Nanobody mutations against a Pseudomonas phosphopantetheine-binding protein

The target is a phosphopantetheine-binding protein from Pseudomonas, possibly represented here by a single domain. Its site is a largely helical surface, flanked by loops, that mixes leucines with polar and acidic side chains. The binder is a 114-residue nanobody (VHH). All structures and binding effects described here are computed, and none has been checked by experiment.

Target sequence: MFEFICTTIREMAGQGLLPAHLQQVPLRPQDCLVDLGLDSLGQLTLLSELQARLDVAEQRDGIDGFTPLAELGHWLATASGSPAAVAS

Starting nanobody: QVQLVETGGGLVQPGGSLRLSCTASGFTVSRYTMTWYRQAPGKQRELVAVILADSDKTNYTDSVRGRFTISRDNTKNMVYLQMNSLKPEDTAVYYCNVILNNSWGQGTQVTVSS

A model of the two together, with the target as the first chain:
């Protein structure tokens, strides 16, 4: 799921929906959306797109701009009914 | 229960204008981020515009920025997409979406042709 999030971020940056620098900067599982420079508009735009691509209709709880991308990926995998490869 | 119905599409000449409407039921549009998408034949569905819950902040994909305007009317529980300076490449089926909905409606066809 993390790689899917990264791919989505890169595509959206190329479309002008997210800051352009996100097309090239390294994206690491521990990064949060605030670290990437996303304000509330960018954060909610990304979440809406990820949920639309995965057909996730659950309203998230406990996910915010300080949530690591890996944790966001875990939540999306759980919400989409795909058990994440998030093994301990 | 959550339903979104798109209307207002049609045939228009290049440079023309259309306003699309999205009628929402089962939820209050002001409390959720609302989006417009479009899908041209043979292409992937593309995010076009977004409007945030409560703050009415908006964003657009680069190809429509300055030409399209997303808005909402909370008294009618509706979301709009005003499309100006239309181009042939805007030809697509347009869909509205909300984070609560996990299926796509039929959309509304927009055709820009001379």
């Amino acid at each position: 799921m993390f790689e899917f999030i990264c791919t989505t971020i890169r595509e959206m940056a190329g479309q002008g929906l997210l800051p352009a620098h996100l097309q090239q900067v390294p994206l690491r599982p521990q990064d949060c959306l605030v670290d990437l420079g996303l304000d509330s508009l960018g954060q909610l735009t990304l979440l809406s797109e990820l949920q639309a691509r995965l057909d996730v209709a659950e309203q998230r709880d406990g996910i915010d701009g300080f949530t690591p991308l890996a944790e966001l990926g875990h939540w999306l995998a759980t919400a989409s009914g795909s058990p994440a490869a998030v093994a301990s | 229960q959550v339903q979104l119905v798109e209307t207002g599409g049609g045939l228009v000449q290049p440079g023309g204008s259309l306003r699309l409407s999205c009628t929402a039921s089962g939820f209050t549009v002001s409390r959720y981020t609302m989006t417009w998408y479009r899908q041209a034949p043979g292409k992937q569905r593309e995010l076009v515009a977004v409007i945030l819950a409560d703050s009415d902040k908006t964003n657009y994909t680069d190809s429509v920025r300055g030409r399209f305007t997303i808005s909402r009317d909370n008294t009618k529980n509706m979301v709009y997409l005003q499309m100006n300076s239309l181009k042939p490449e805007d030809t697509a089926v347009y869909y509205c979406n909300v984070i609560l909905n996990n299926s796509w409606g039929q959309g509304t066809q927009v055709t820009v042709s001379s």

Numbering runs sequentially along each chain, without an antibody scheme. On the target, the site includes helical residues Gln15, Ser40, Leu41, Leu44, Thr45, Ser48, Glu49, Gln51 and Ala52, the Gly16–Leu17 loop, and a second loop from Asp55 to Arg60.

The starting nanobody meets this surface with its framework, CDR2 and CDR3. Every mutation below is in the nanobody. Each design is built from, and compared with, the reference: the best design so far, initially the starting sequence.

Design 1. T33L/L52F comes out far behind in the prediction. In the reference, Thr33 of CDR1 only grazes target Leu44 and Ser48, while Leu52 of CDR2 rests against target Ser40, Leu41 and Leu44. The variant cannot be placed with confidence, so its contacts are unknown. Both mutations add bulk near target Leu44 and may crowd the helix, but their effects cannot be separated.

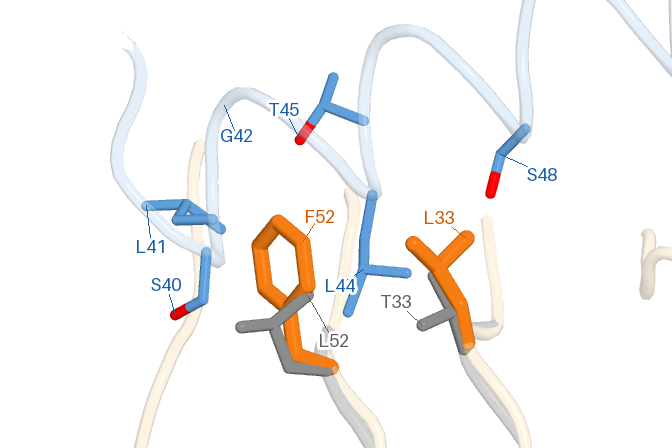
T33L/L52F, laid onto the reference pose near target Ser40, Leu41, Leu44 and Ser48, with old side chains in gray, new ones in orange and target residues in blue. Dashes in these pictures mark polar contacts in a single prediction; only those that persist from model to model count as bonds in the text.

Design 2. The predicted effect of N102I is negative. Asn102, in CDR3, lies against target Asp55 and Ala57, and with isoleucine there the model finds no reliable arrangement of the complex. A branched hydrocarbon is plausibly a poor neighbor for the aspartate, since it can shield the charge from water without offering a hydrogen bond.

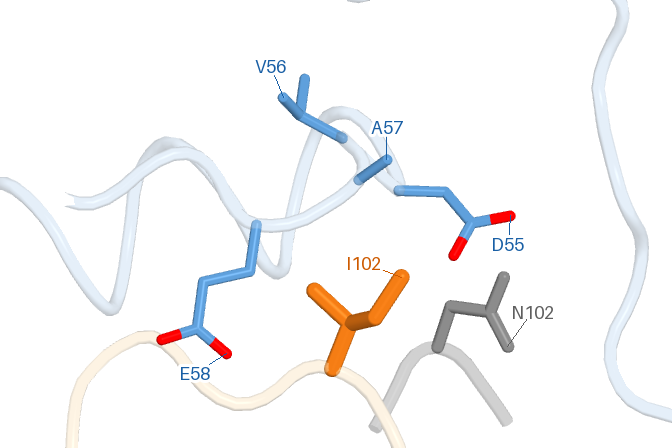
N102I beside target Asp55, Val56, Ala57 and Glu58.

Design 3. N59I is expected to reduce affinity sharply. Asn59, in CDR2, does two jobs: it hydrogen-bonds to the backbone of target Leu17 and leans against target Leu41. Isoleucine could in principle suit the leucine, but its side chain cannot form the hydrogen bond. No dependable pose emerges, which suggests that the polar link matters more than extra hydrophobicity.

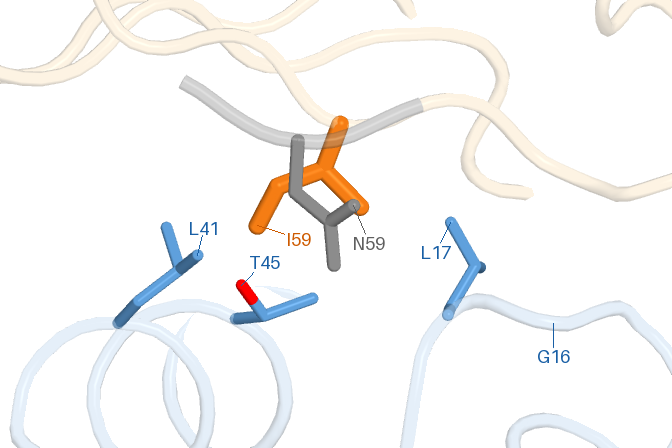
N59I among target Gly16, Leu17, Leu41 and Thr45.

Design 4. With L52Y, the nanobody is much less likely to bind, by the model. The mutation replaces the CDR2 leucine that sits against target Ser40, Leu41 and Leu44, and the position of the variant on the target becomes uncertain. A broad, rigid ring may not fit where leucine does. This also makes the phenylalanine in design 1 suspect, without proving it responsible.

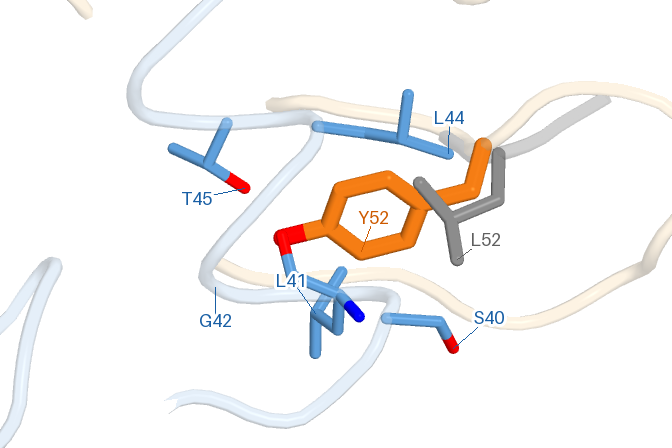
L52Y, laid onto the reference pose, with target Ser40, Leu41, Leu44 and Thr45.

Design 5. N101Q/N102S comes out ahead in the prediction. In CDR3, Gln101 brushes target Ala57 just as Asn101 does, and Ser102 touches target Asp55 and Ala57 more lightly than Asn102. The gain therefore comes with no added contact. A small polar residue may sit more comfortably beside the acidic loop, though neither mutation can be credited alone. Both are carried into the new reference.

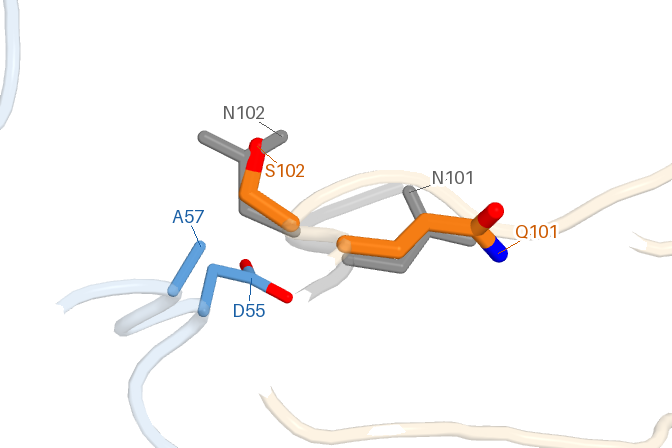
N101Q/N102S next to target Asp55 and Ala57.

Design 6. For D54R/L100P, the predicted effect is strongly negative. Asp54 in CDR2 has no lasting contact with the target, and Leu100 in CDR3 only skims target Ala57 and Gln59. The model cannot settle on a pose for the variant. Proline restricts the backbone and could distort CDR3, while arginine reverses a charge in CDR2; either or both could be responsible.

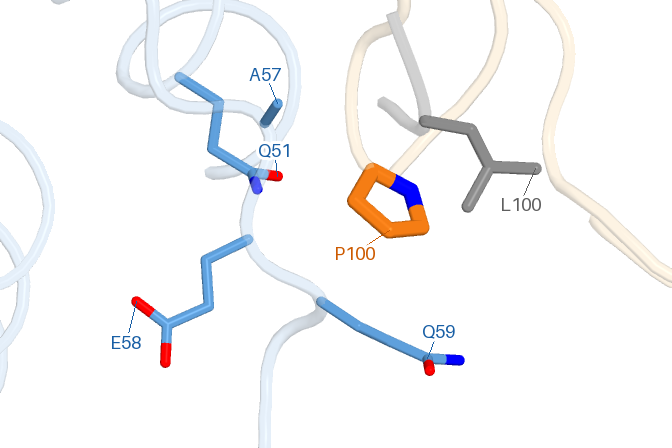
L100P, one of the two mutations, near target Gln51, Ala57, Glu58 and Gln59.

Design 7. S102L is expected to reduce affinity. Where Ser102 makes only light contact with target Asp55 and Ala57, leucine presses against target Gln51, Asp55, Val56 and Ala57. Nearby, nanobody Ile99 loses target Gln51 and gains target Leu44. The broader contact at position 102 may come at the cost of shifting CDR3 and covering polar groups. Together with design 2, this argues against a large hydrophobic side chain here.

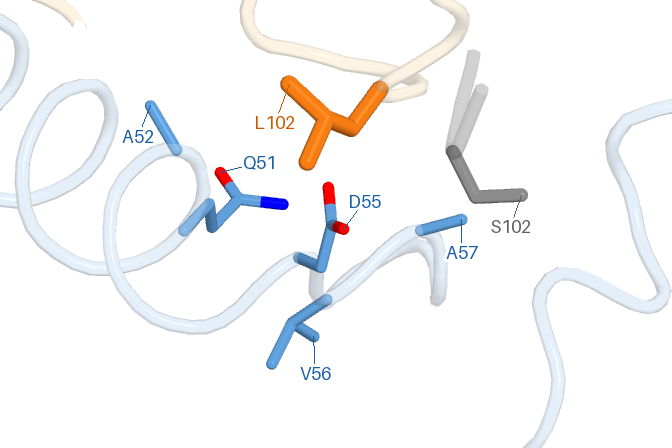
S102L, with the reference nanobody laid onto the new pose, beside target Gln51, Asp55, Val56 and Ala57.

Design 8. Y32I/N59Y falls far behind in the prediction. Tyr32 of CDR1 has only a glancing contact with target Gln59, whereas nanobody Asn59 holds the backbone of target Leu17 and touches target Leu41. The variant has no trustworthy placement. Design 3 makes the loss of asparagine a plausible cause, but a contribution from Y32I cannot be excluded.

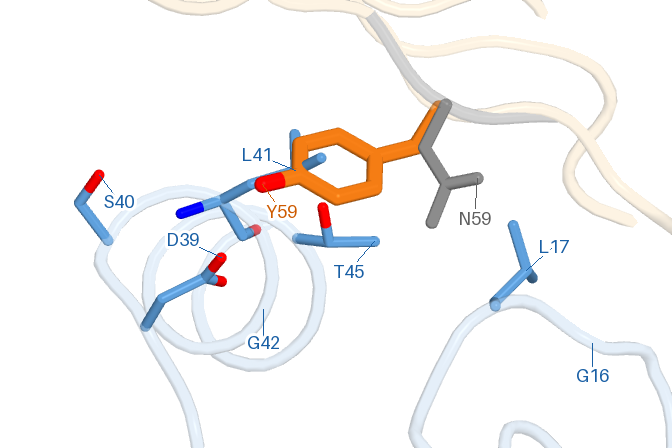
N59Y, one of the two mutations, laid onto the reference pose near target Gly16, Leu17, Ser40 and Leu41.

Design 9. N59H leaves the nanobody far less likely to bind, by the model. Histidine can donate and accept hydrogen bonds, yet the modeled complex becomes too uncertain to show any replacement for the asparagine's contacts with target Leu17 and Leu41. Polarity alone appears insufficient, perhaps because the ring presents its nitrogens at a different distance and angle.

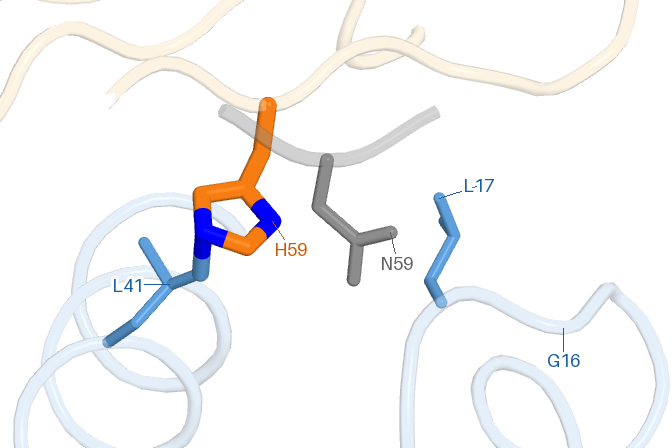
N59H with target Gly16, Leu17 and Leu41.

Design 10. The predicted effect of N59R is large and negative. Arginine is a capable hydrogen-bond donor, but it is much longer than asparagine and carries a charge. The model gives no convincing pose. The space between the target's Leu17 backbone and Leu41 seems to call for a short, neutral amide.

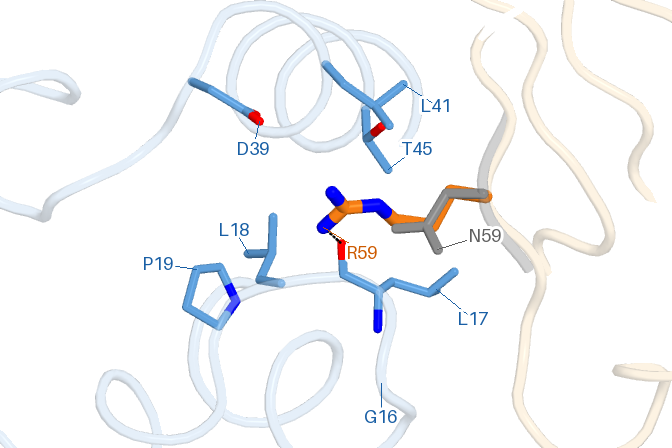
N59R near target Gly16, Leu17, Asp39 and Leu41.

Design 11. T58S is expected to enhance affinity. This CDR2 mutation removes a methyl group and keeps the hydroxyl. Threonine and serine both make only marginal contact with target Leu41, so the contacts do not explain the gain. One possibility is that the unbranched residue lets neighboring Asn59 settle more easily. Ser58 joins Gln101 and Ser102 in the reference.

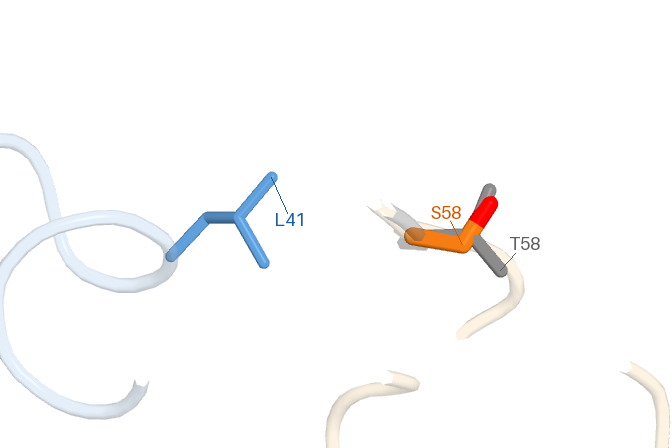
T58S beside target Leu41.

Design 12. T35Y comes out a long way behind in the prediction. Thr35, in CDR1, just reaches target Ser48, and with tyrosine the nanobody can no longer be located reliably on the target. The light contact need not mean spare room: a large ring facing the helix could hold the two surfaces apart.

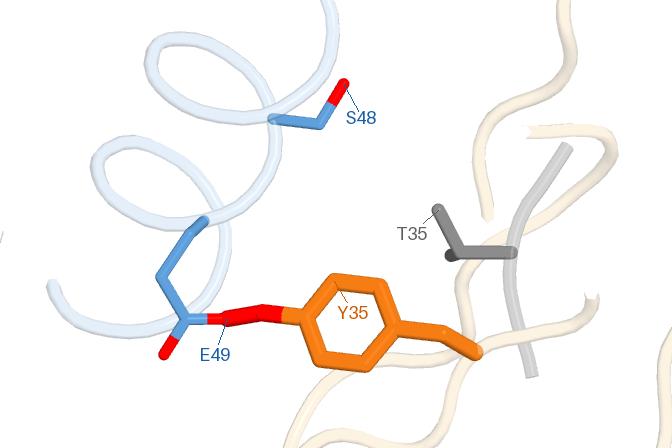
T35Y opposite target Ser48 and Glu49.

Design 13. L100Q is expected to reduce affinity greatly. Leu100 makes a faint contact with target Ala57, while glutamine lies against target Glu58 instead, and nanobody Ile99 gains contact with target Leu47. These new contacts do not account for so large a loss. Leucine may help to shape CDR3 in a way that a polar side chain cannot.

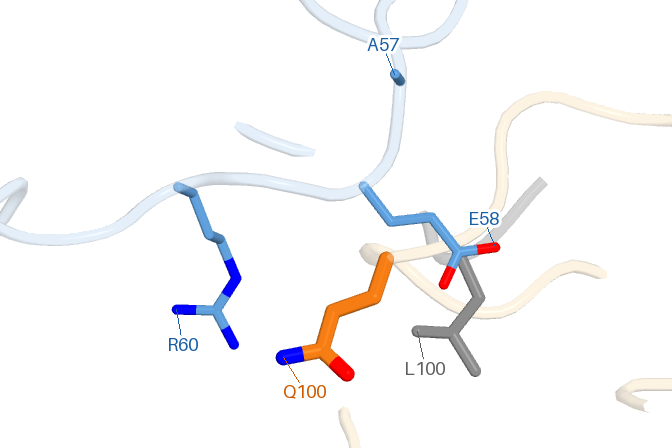
L100Q near target Ala57, Glu58 and Arg60.

Design 14. The I99A/L100F variant is less likely to bind, by the model. Ile99 of CDR3 sits against target Ser48 and Gln51, and alanine only just reaches them. Phe100 remains peripheral, skimming target Gln59 as well as the Ala57 that leucine touches. Thinner packing against the helix is a reasonable explanation, although the phenylalanine may also contribute.

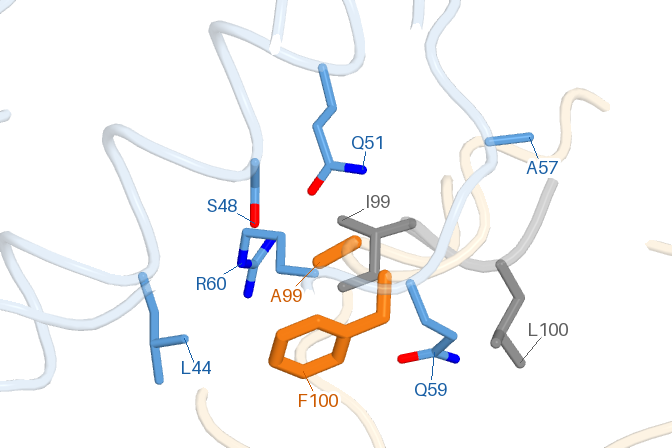
I99A/L100F with target Ser48, Gln51, Ala57 and Gln59.

Design 15. For I99V, the predicted effect is positive. Valine is one carbon smaller than isoleucine, keeps its branching near the backbone, and still rests against target Ser48 and Gln51. The partners are unchanged, so the reason is uncertain. Valine may fit the space more neatly while preserving the contact that alanine weakens in design 14. Val99 is carried into the reference.

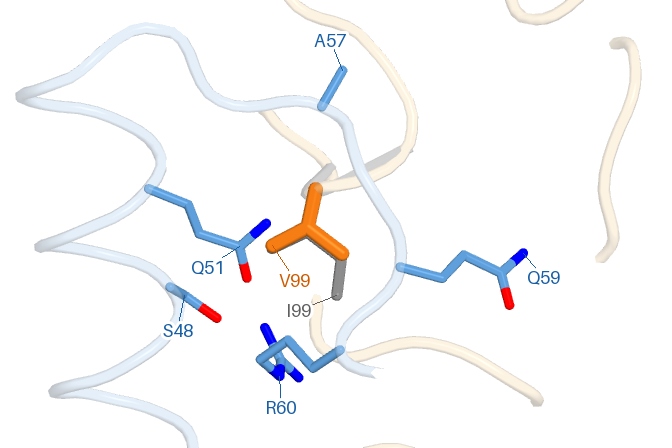
I99V beside target Ser48 and Gln51.

Design 16. S58T/N59A ends up far behind in the prediction. Thr58 grazes target Leu41 as serine does. Ala59 keeps the contact with target Leu41 but loses the hydrogen bond to the Leu17 backbone. Because alanine is small, crowding is an unlikely cause, and the missing bond fits the other results at this position. The variant also undoes the gain of design 11, so alanine cannot be assigned the whole loss.

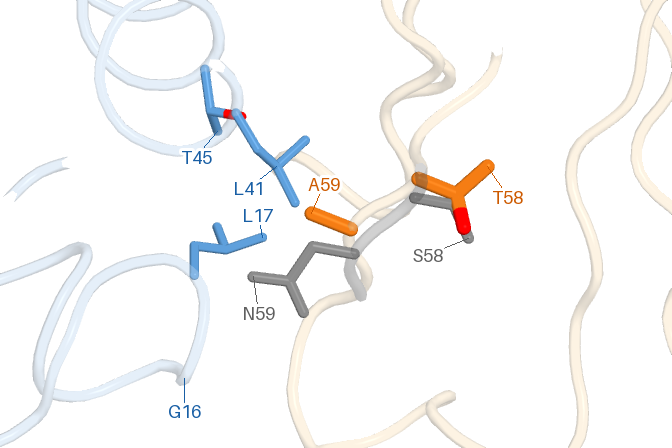
S58T/N59A near target Gly16, Leu17, Leu41 and Thr45.

Design 17. By the model, T33V makes the nanobody less likely to bind. Thr33 lightly touches target Leu44 and Ser48, whereas valine, similar in shape, makes firmer contact with Leu44 alone. The closer hydrophobic contact brings no net benefit. The threonine hydroxyl may be useful near the serine or within the nanobody, although no hydrogen bond from it to the target is seen.

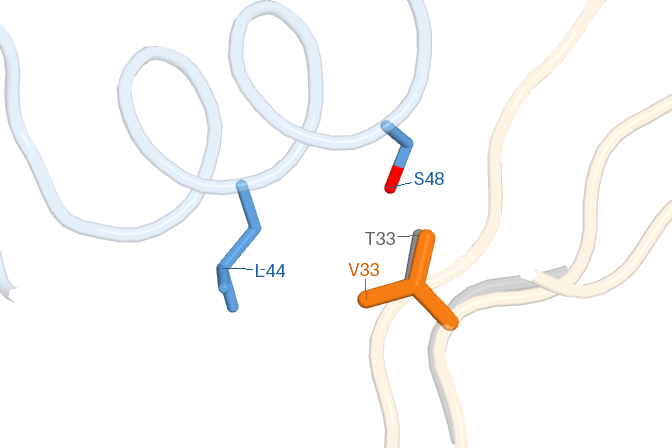
T33V next to target Leu44 and Ser48.

Design 18. L52P is expected to cause a large drop in affinity. In the current reference, Leu52 nestles against target Leu41 and Leu44; with proline, the pose is unresolved. Proline has less reach and may also bend the CDR2 backbone. Taken with design 4, this suggests that the site suits leucine's particular size and shape.

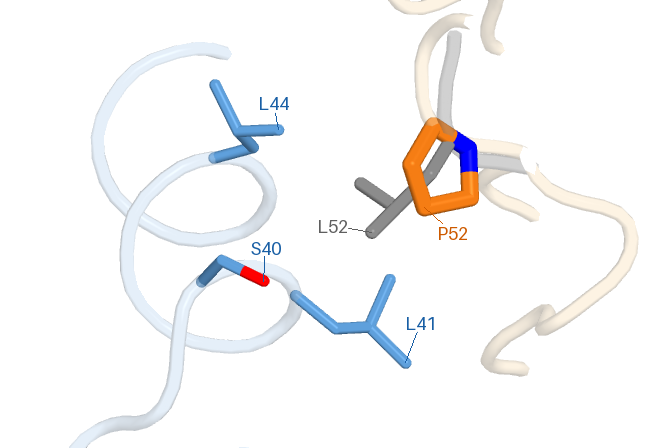
L52P with target Ser40, Leu41 and Leu44.

The best design overall is design 15, which carries T58S/I99V/N101Q/N102S. It comes out far ahead of the starting nanobody in the prediction, and its modeled interface is of moderate confidence.

Final nanobody: QVQLVETGGGLVQPGGSLRLSCTASGFTVSRYTMTWYRQAPGKQRELVAVILADSDKSNYTDSVRGRFTISRDNTKNMVYLQMNSLKPEDTAVYYCNVVLQSSWGQGTQVTVSS

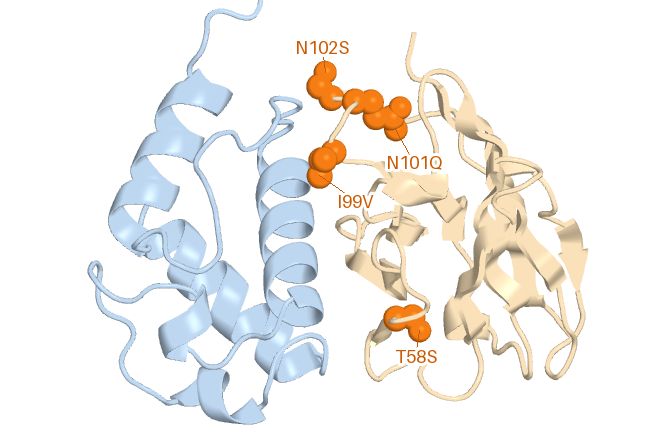
The whole final complex, with the target in pale blue, the nanobody in pale orange and the side chains that differ from the start as orange spheres.

Against this target, the predictions favor keeping the CDR2 anchors. Nanobody position 59 prefers asparagine, which hydrogen-bonds to the target's Leu17 backbone while touching Leu41; every variant that replaces it does far worse. Position 52 prefers leucine against target Leu41 and Leu44, with tyrosine and proline both strongly disfavored.

The framework carries much of the remaining modeled interface. Nanobody Tyr37 hydrogen-bonds to target Glu49, Asp62 pairs backbone to backbone with target Gln15, and Arg65 bonds to the backbone of target Gly16. Nanobody Leu47 and Thr61 cover target Leu17, Tyr37 and Trp104 meet target Ala52, and Val50 of CDR2 meets target Thr45. These positions are never varied, so their importance is inferred from structure alone.

Around this core, the predictions favor compact side chains in the nanobody: serine at 58, valine at 99 against target Ser48 and Gln51, and serine at 102 beside target Asp55, a choice supported together with Gln101. They also favor retaining Thr33, Thr35 and Leu100, despite their faint contacts. They disfavor aromatic bulk facing the target helix at 35 and 52, large hydrophobic residues at 102, and glutamine at 100. On this surface, closer or broader contact does not by itself raise predicted affinity.